# Side-chain requirements of a minibinder against a cyanobacterial gamma-glutamylcyclotransferase

The target was the glutathione-specific gamma-glutamylcyclotransferase of *Synechococcus elongatus*. Its site comprised a proline-rich stretch running from a loop into a helix, a second helix, and a strand bearing basic residues.

Target sequence: MASAPWVFAYGSLIWRPDFAWQDRQPAVLRGWKRRFWQLSTDHRGTPSQPGRVVTLVPDAQAECVGVAFQLMGDVGAILTALDYREKDGYDRQELVIELQDQRQVTAIVYVAQAQNPRFAGPTPVPAIADQVRRSYGPSGSNAEYVLRLDQALTALGWEDPHVRAIANLVAA

Starting 70-residue binder: MSRKSKDYKLWFYKLDGKWQFYFESPEGITFNKEFPISKYTEEEAFRLVDEELRKLGLTLEDVNIIYLKV

Here is the predicted structure of the unmutated complex.
């Protein structure tokens, strides 16, 4: 019998998964880096004043620490809801992750790729922080998202230099 | 000669194995430059950024250099 699928969370799913899960572990995705290079026009910003949220970008020398959730219950319904939640620019991928218990599993990961219309691409940290400070959307301020992500990563025992640098400028 | 304007900002930090520079003027003019640490010393990177500033009629003496801790 095949085990239930895993979802790798590297952004807001870390603290707000909104689905049932049977196992939750810190995990590492190698070969990818987390970057605030995706625009948010519907949650943490508006079309006229877009915010910044994270995506994953390939980098052979990088790794991304996040949380793996093993799904529980109606997997089809959960994935349909996740596809809808992430439909604004994020595509479902299957990537190998390393769980804290050292297993390697295939996980579902939502990535906003470079061809996405709202992919802003490489942007200087101070410019991202300026945009974050000014942006507010239906899910709350963009500053809240950034600070919450930094807090969640710190609780995992991880420091992401990119996230931390932006959070520090936003909090100042 | 406006050598002490704090409104001209030059951010400097290391990220992704590169020297990272972001310039911002009060008029809204910006540029960014990055240089691989494997190919350029910090001094060489600052010299190249000074060349970019001179295209705008500025030098490193005219900017407030902000060292961002990353």
């Amino acid at each position: 019998m095949a085990s239930a699928p895993w979802v790798f969370a590297y952004g807001s799913l870390i603290w707000r998964p909104d689905f049932a899960w049977q196992d939750r572990q810190p995990a590492v995705l190698r070969g990818w880096k987390r970057r605030f290079w995706q625009l948010s026009t519907d949650h943490r910003g508006t079309p006229s004043q877009p915010g910044r949220v994270v995506t994953l970008v390939p980098d052979a020398q990088a790794e991304c620490v996040g949380v793996a959730f093993q799904l529980m219950g109606d997997v089809g319904a959960i994935l349909t809801a996740l596809d809808y939640r992430e439909k604004d620019g994020y595509d479902r991928q299957e990537l190998v992750i390393e769980l804290q218990d050292q297993r390697q599993v295939t996980a579902i990961v939502y990535v906003a790729q470079a061809q996405n219309p709202r992919f802003a691409g490489p942007t200087p940290v101070p410019a991202i922080a300026d945009q974050v400070r000014r942006s507010y959307g239906p899910s709350g301020s963009n500053a809240e998202y950034v600070l919450r992500l930094d807090q969640a990563l710190t609780a995992l025992g991880w420091e992401d230099p990119h996230v931390r640098a932006i959070a520090n400028l936003v909090a100042a | 000669m406006s050598r002490k304007s704090k409104d001209y900002k030059l951010w400097f930090y290391k990220l992704d194995g590169k020297w990272q520079f972001y310039f911002e003027s009060p008029e809204g003019i910006t540029f960014n430059k990055e240089f691989p640490i494997s190919k350029y010393t910090e001094e060489e990177a600052f010299r190249l950024v000074d060349e970019e500033l001179r295209k705008l009629g500025l030098t490193l003496e005219d900017v407030n250099i902000i060292y961002l801790k990353v």

All structures and outcomes were computed, and none was checked by experiment. Each mutant was compared with the reference, the best design up to that point.

## Binder strands facing the proline-rich stretch

N32W was predicted to boost binding and became the reference. On the binder's third strand, Asn32 had reached only target Pro124, whereas tryptophan lay against Pro122, Thr123 and Pro124. Broad aromatic faces stack well on proline rings, which probably explained the gain. Elsewhere, binder Leu15 met target Pro161, while binder Asp16 lost its salt bridge to target Lys33 and its proximity to the like-charged Asp59.

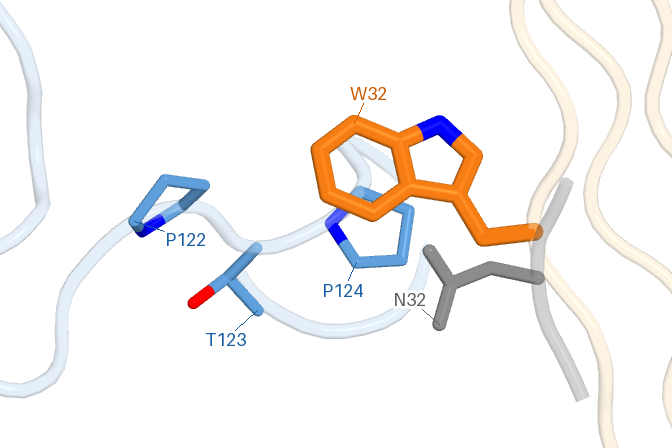
N32W beside target Pro122, Thr123 and Pro124, with the old side chain gray, the new one orange and target residues blue. Throughout, dashed lines are the polar contacts of just the one model drawn; a bond that most other predictions lack is treated as absent in the text.

Y22L scored below the reference. Tyr22, on the binder's second strand, had covered target Pro124, Pro126 and Ala127. Leucine kept the prolines but lost Ala127, suggesting that a shorter, branched side chain covered this surface less well.

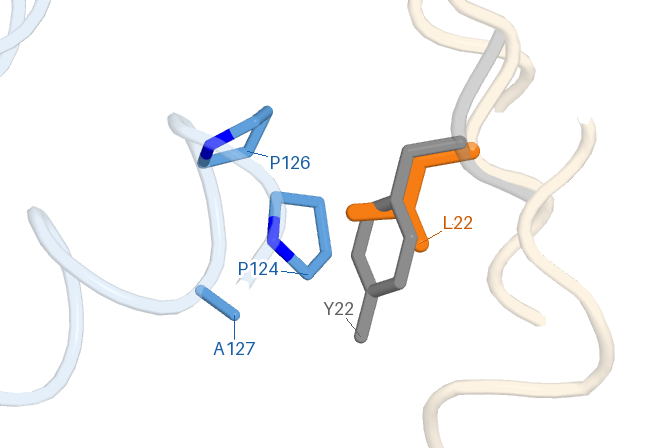
Y22L with target Pro124, Pro126 and Ala127.

Y13R was predicted to diminish binding sharply. From the binder's first strand, Tyr13 had rested on target Val125 and Pro126 and hydrogen-bonded to the Val125 backbone. The arginine mutant could not be placed reliably, perhaps because a flexible, charged chain substituted poorly for a ring on this nonpolar patch.

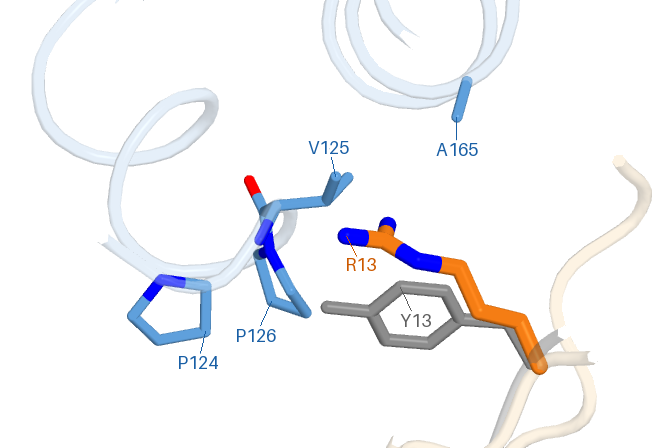
Y13R laid onto the reference pose, with target Pro124, Val125, Pro126 and Ala165.

With W11V, predicted affinity was lower. Valine on the binder's first strand still touched target Pro126, as tryptophan had, but binder Leu68 lost contact with target Val125. The smaller side chain presumably buried less of the proline.

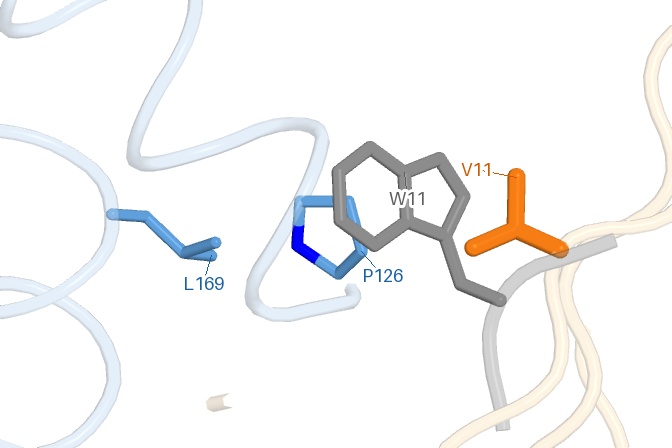
W11V near target Pro126 and Leu169.

The modelled interface deteriorated with W32Y. Tyrosine retained target Pro124 but gave up Pro122 and Thr123, and binder Leu15 parted from target Pro161. Like the original asparagine, a single ring seemed too small to span the loop.

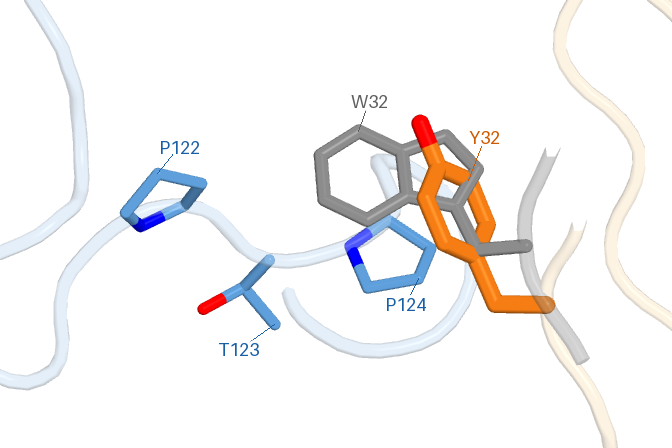
W32Y with target Pro122, Thr123 and Pro124.

Y13E was expected to hurt severely. No dependable binding arrangement emerged. Glutamate lacked the ring that had covered target Val125 and Pro126, and at neutral pH it could not donate a hydrogen bond to a backbone carbonyl.

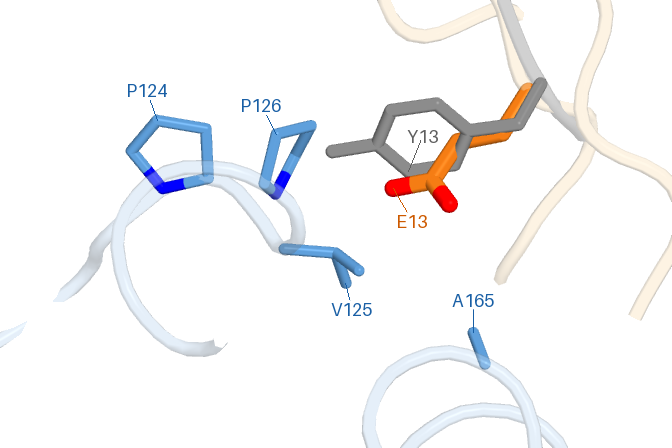
Y13E superimposed on the reference pose, with target Pro124, Val125, Pro126 and Ala165.

Y22R scored far below the reference. Its placement was too uncertain for contacts to be assigned, but target Pro124, Pro126 and Ala127, where the tyrosine had sat, offered no complementary charge for arginine.

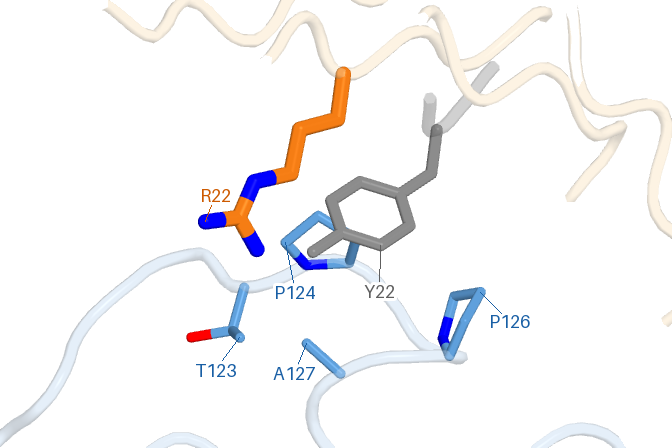
Y22R near target Thr123, Pro124, Pro126 and Ala127.

## The binder's loop and first helix

For D16T, predicted affinity was much lower. Asp16, in a binder loop, had formed a salt bridge with target Arg35, which neutral threonine merely grazed. Binder Leu68 also lost target Val125. The charge pair therefore appeared to be an important anchor.

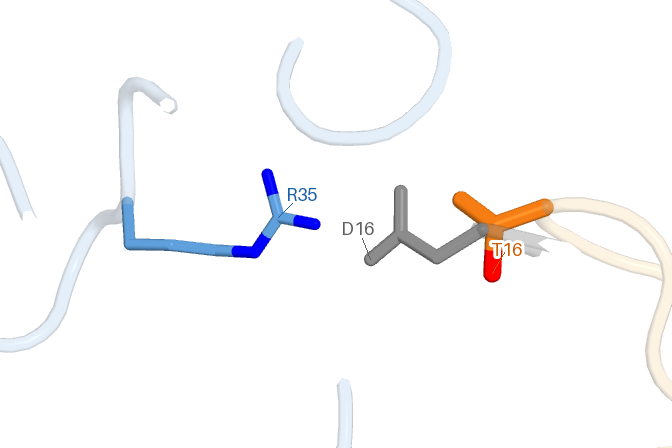
D16T beside target Arg35.

K4R left predicted binding essentially unchanged, and Lys4 was retained. Neither side chain at this position in the binder's first helix made lasting contact with the target, consistent with a neutral exchange of positive residues.

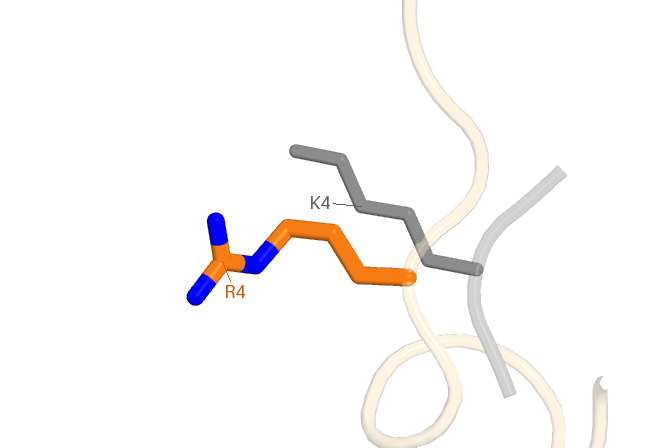
K4R, with no target residue near enough to be drawn.

## The binder's aromatic positions

Y22F was predicted to diminish binding. The binder shifted, and phenylalanine lay on target Pro122, Thr123 and Pro124, leaving Pro126 and Ala127. Binder Trp11 gained target Pro124 and Ala127, and Tyr13 gained Pro124. However, Trp32 lost Thr123 and Pro124, and the Asp16 salt bridge to target Arg35 broke. The tyrosine hydroxyl may have helped set the binder's position, although no hydrogen bond from it was seen.

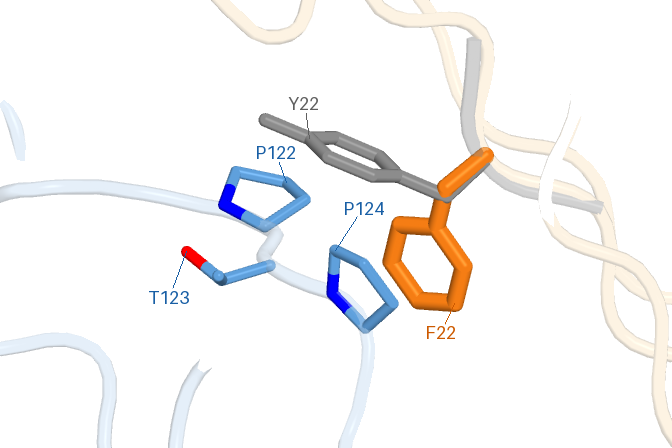
Y22F with target Pro122, Thr123 and Pro124, the old binder laid onto the new pose.

With Y22I, the modelled interface deteriorated greatly. No trustworthy pose was found. Isoleucine suits strands and is hydrophobic, but it apparently could not replace tyrosine over target Pro124, Pro126 and Ala127.

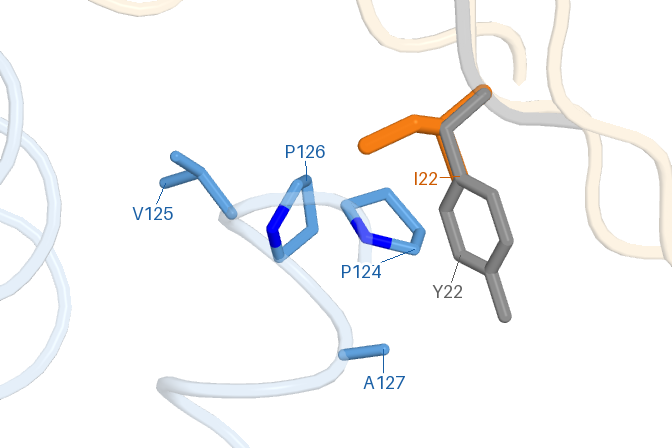
Y22I laid onto the reference pose, with target Pro124, Val125, Pro126 and Ala127.

Y13L was expected to hurt badly. The complex again could not be modelled with confidence, so a nonpolar side chain over target Val125 and Pro126 seemed insufficient. Leucine, arginine and glutamate all removed both ring and hydroxyl, leaving their separate contributions unresolved.

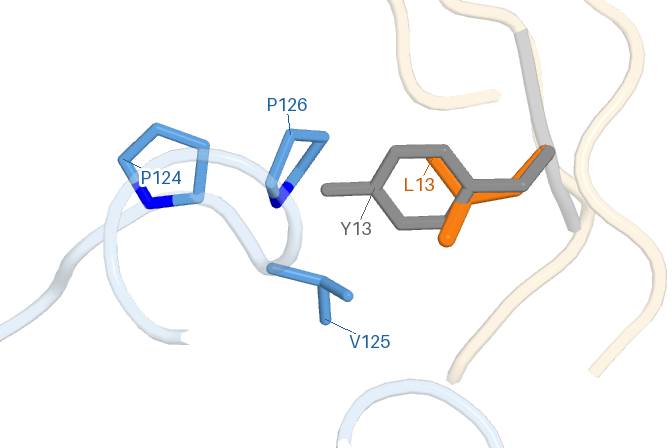
Y13L placed in the reference pose, with target Pro124, Val125 and Pro126.

## The edge near target Asp130 and the neighboring strand face

E24K scored above the reference and replaced it, carrying N32W forward. Glu24, on the binder's second strand, had no persistent target contact, while lysine just reached target Asp130. So faint a contact explained little, but exchanging a negative charge for a positive one near an aspartate plausibly turned repulsion into attraction.

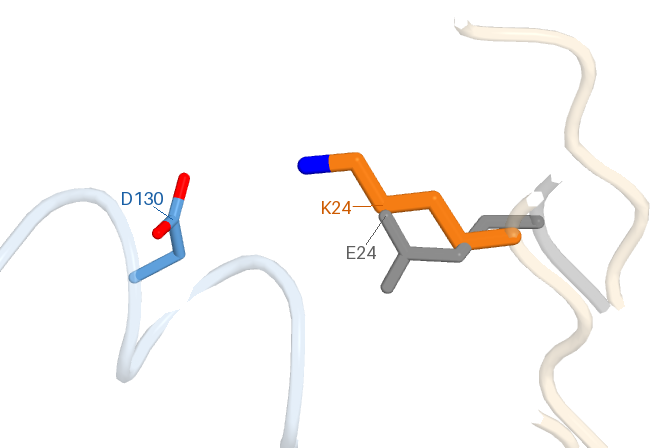
E24K near target Asp130.

W11V, repeated in the Lys24 background, was again expected to hurt. Valine kept the contact with target Pro126, and nothing was lost elsewhere. The contacts thus did not explain the decline, although reduced burial remained a likely cause.

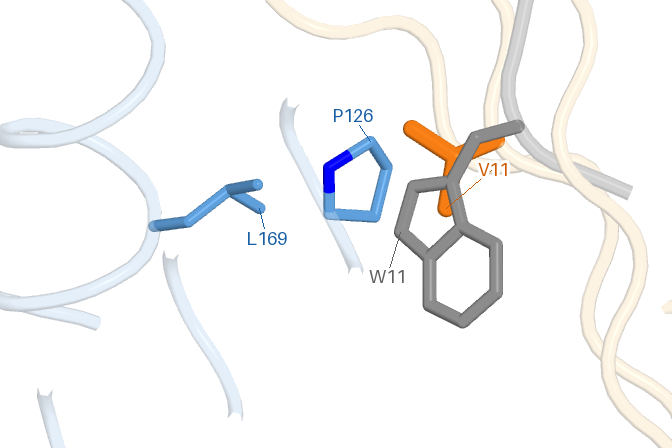
W11V with target Pro126 and Leu169.

Predicted affinity was also far lower for Y13R on this reference. The pose was once more uncertain, suggesting that Lys24 could not offset the loss of tyrosine's packing and its hydrogen bond to target Val125.

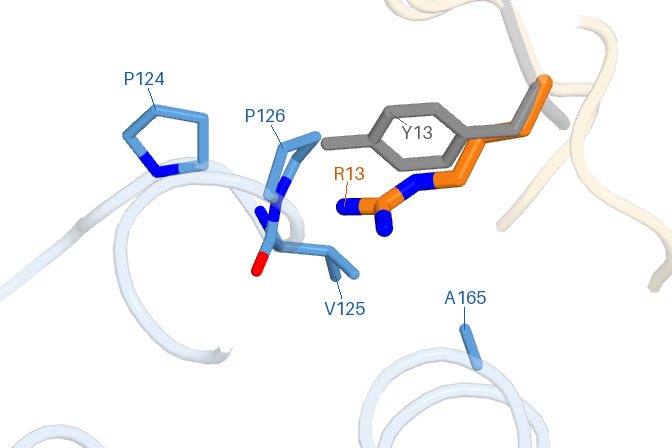
Y13R overlaid on the reference pose, with target Pro124, Val125, Pro126 and Ala165.

Y22L was predicted to diminish binding strongly in this background. Leucine again held target Pro124 and Pro126 without reaching Ala127. A backbone hydrogen bond between binder Lys69 and target Asn168, present in this reference, also disappeared.

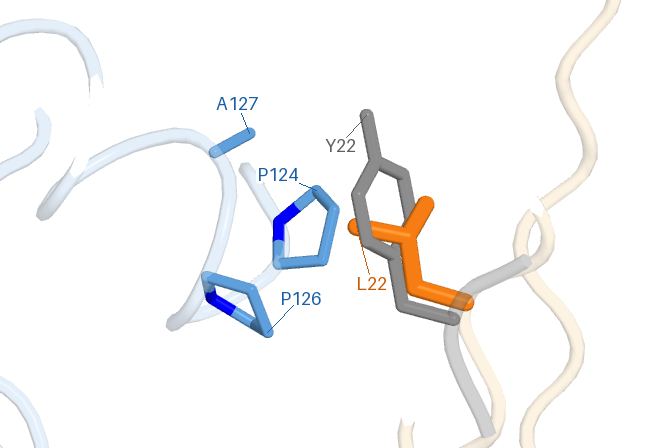
Y22L beside target Pro124, Pro126 and Ala127.

## The region of target Arg35 and His162

The modelled interface improved greatly with L15E, which became the reference. Leu15, on the binder's first strand, had rested against target Pro161 and His162. Glutamate instead lay along target Arg35, formed a salt bridge with it and hydrogen-bonded to His162, so a carboxylate appeared to suit this polar, basic corner better.

Binder Asp16 regained its salt bridge to target Lys33, though it again neared Asp59, and binder Leu68 gained target Pro126. The Lys69 bond to target Asn168 was lost here too, suggesting that it was dispensable.

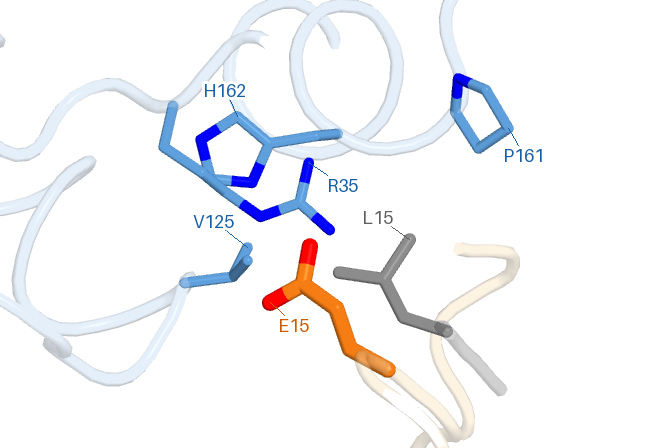
L15E with target Arg35, Val125, Pro161 and His162.

## What the target favored

The best design carried L15E+E24K+N32W. It scored far above the start, and its interface was predicted with confidence.

Final binder sequence: MSRKSKDYKLWFYKEDGKWQFYFKSPEGITFWKEFPISKYTEEEAFRLVDEELRKLGLTLEDVNIIYLKV

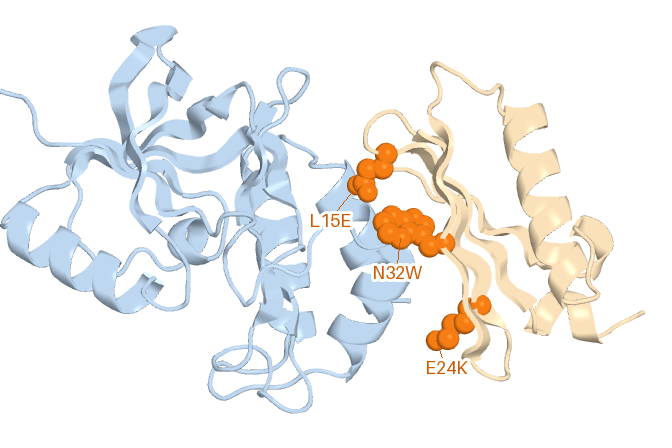
The final complex, with the target pale blue, the binder pale orange and side chains that differ from the start shown as orange spheres.

The predictions favored large aromatic side chains along the target's proline-rich stretch. These were binder Trp32 over Pro122 to Pro124, Trp11 on Pro126, Tyr22 across Pro124, Pro126 and Ala127, and Tyr13 on Val125 and Pro126 with its bond to the target backbone. Binder Leu68 and Val70 added nonpolar contacts, including target Leu169 and Ala165 respectively, but were never varied.

Around this core, the predictions favored complementary charges. Binder Glu15 and Asp16 both paired with target Arg35, with Glu15 also reaching His162 and Asp16 reaching Lys33. Binder Lys24 formed a salt bridge with target Asp130 in the final model.

The models argued against shrinking either tryptophan, neutralizing Asp16 or keeping an acid at position 24. They most consistently disfavored replacing Tyr13 or Tyr22 with charged or aliphatic residues, and at position 22 even phenylalanine lowered predicted affinity.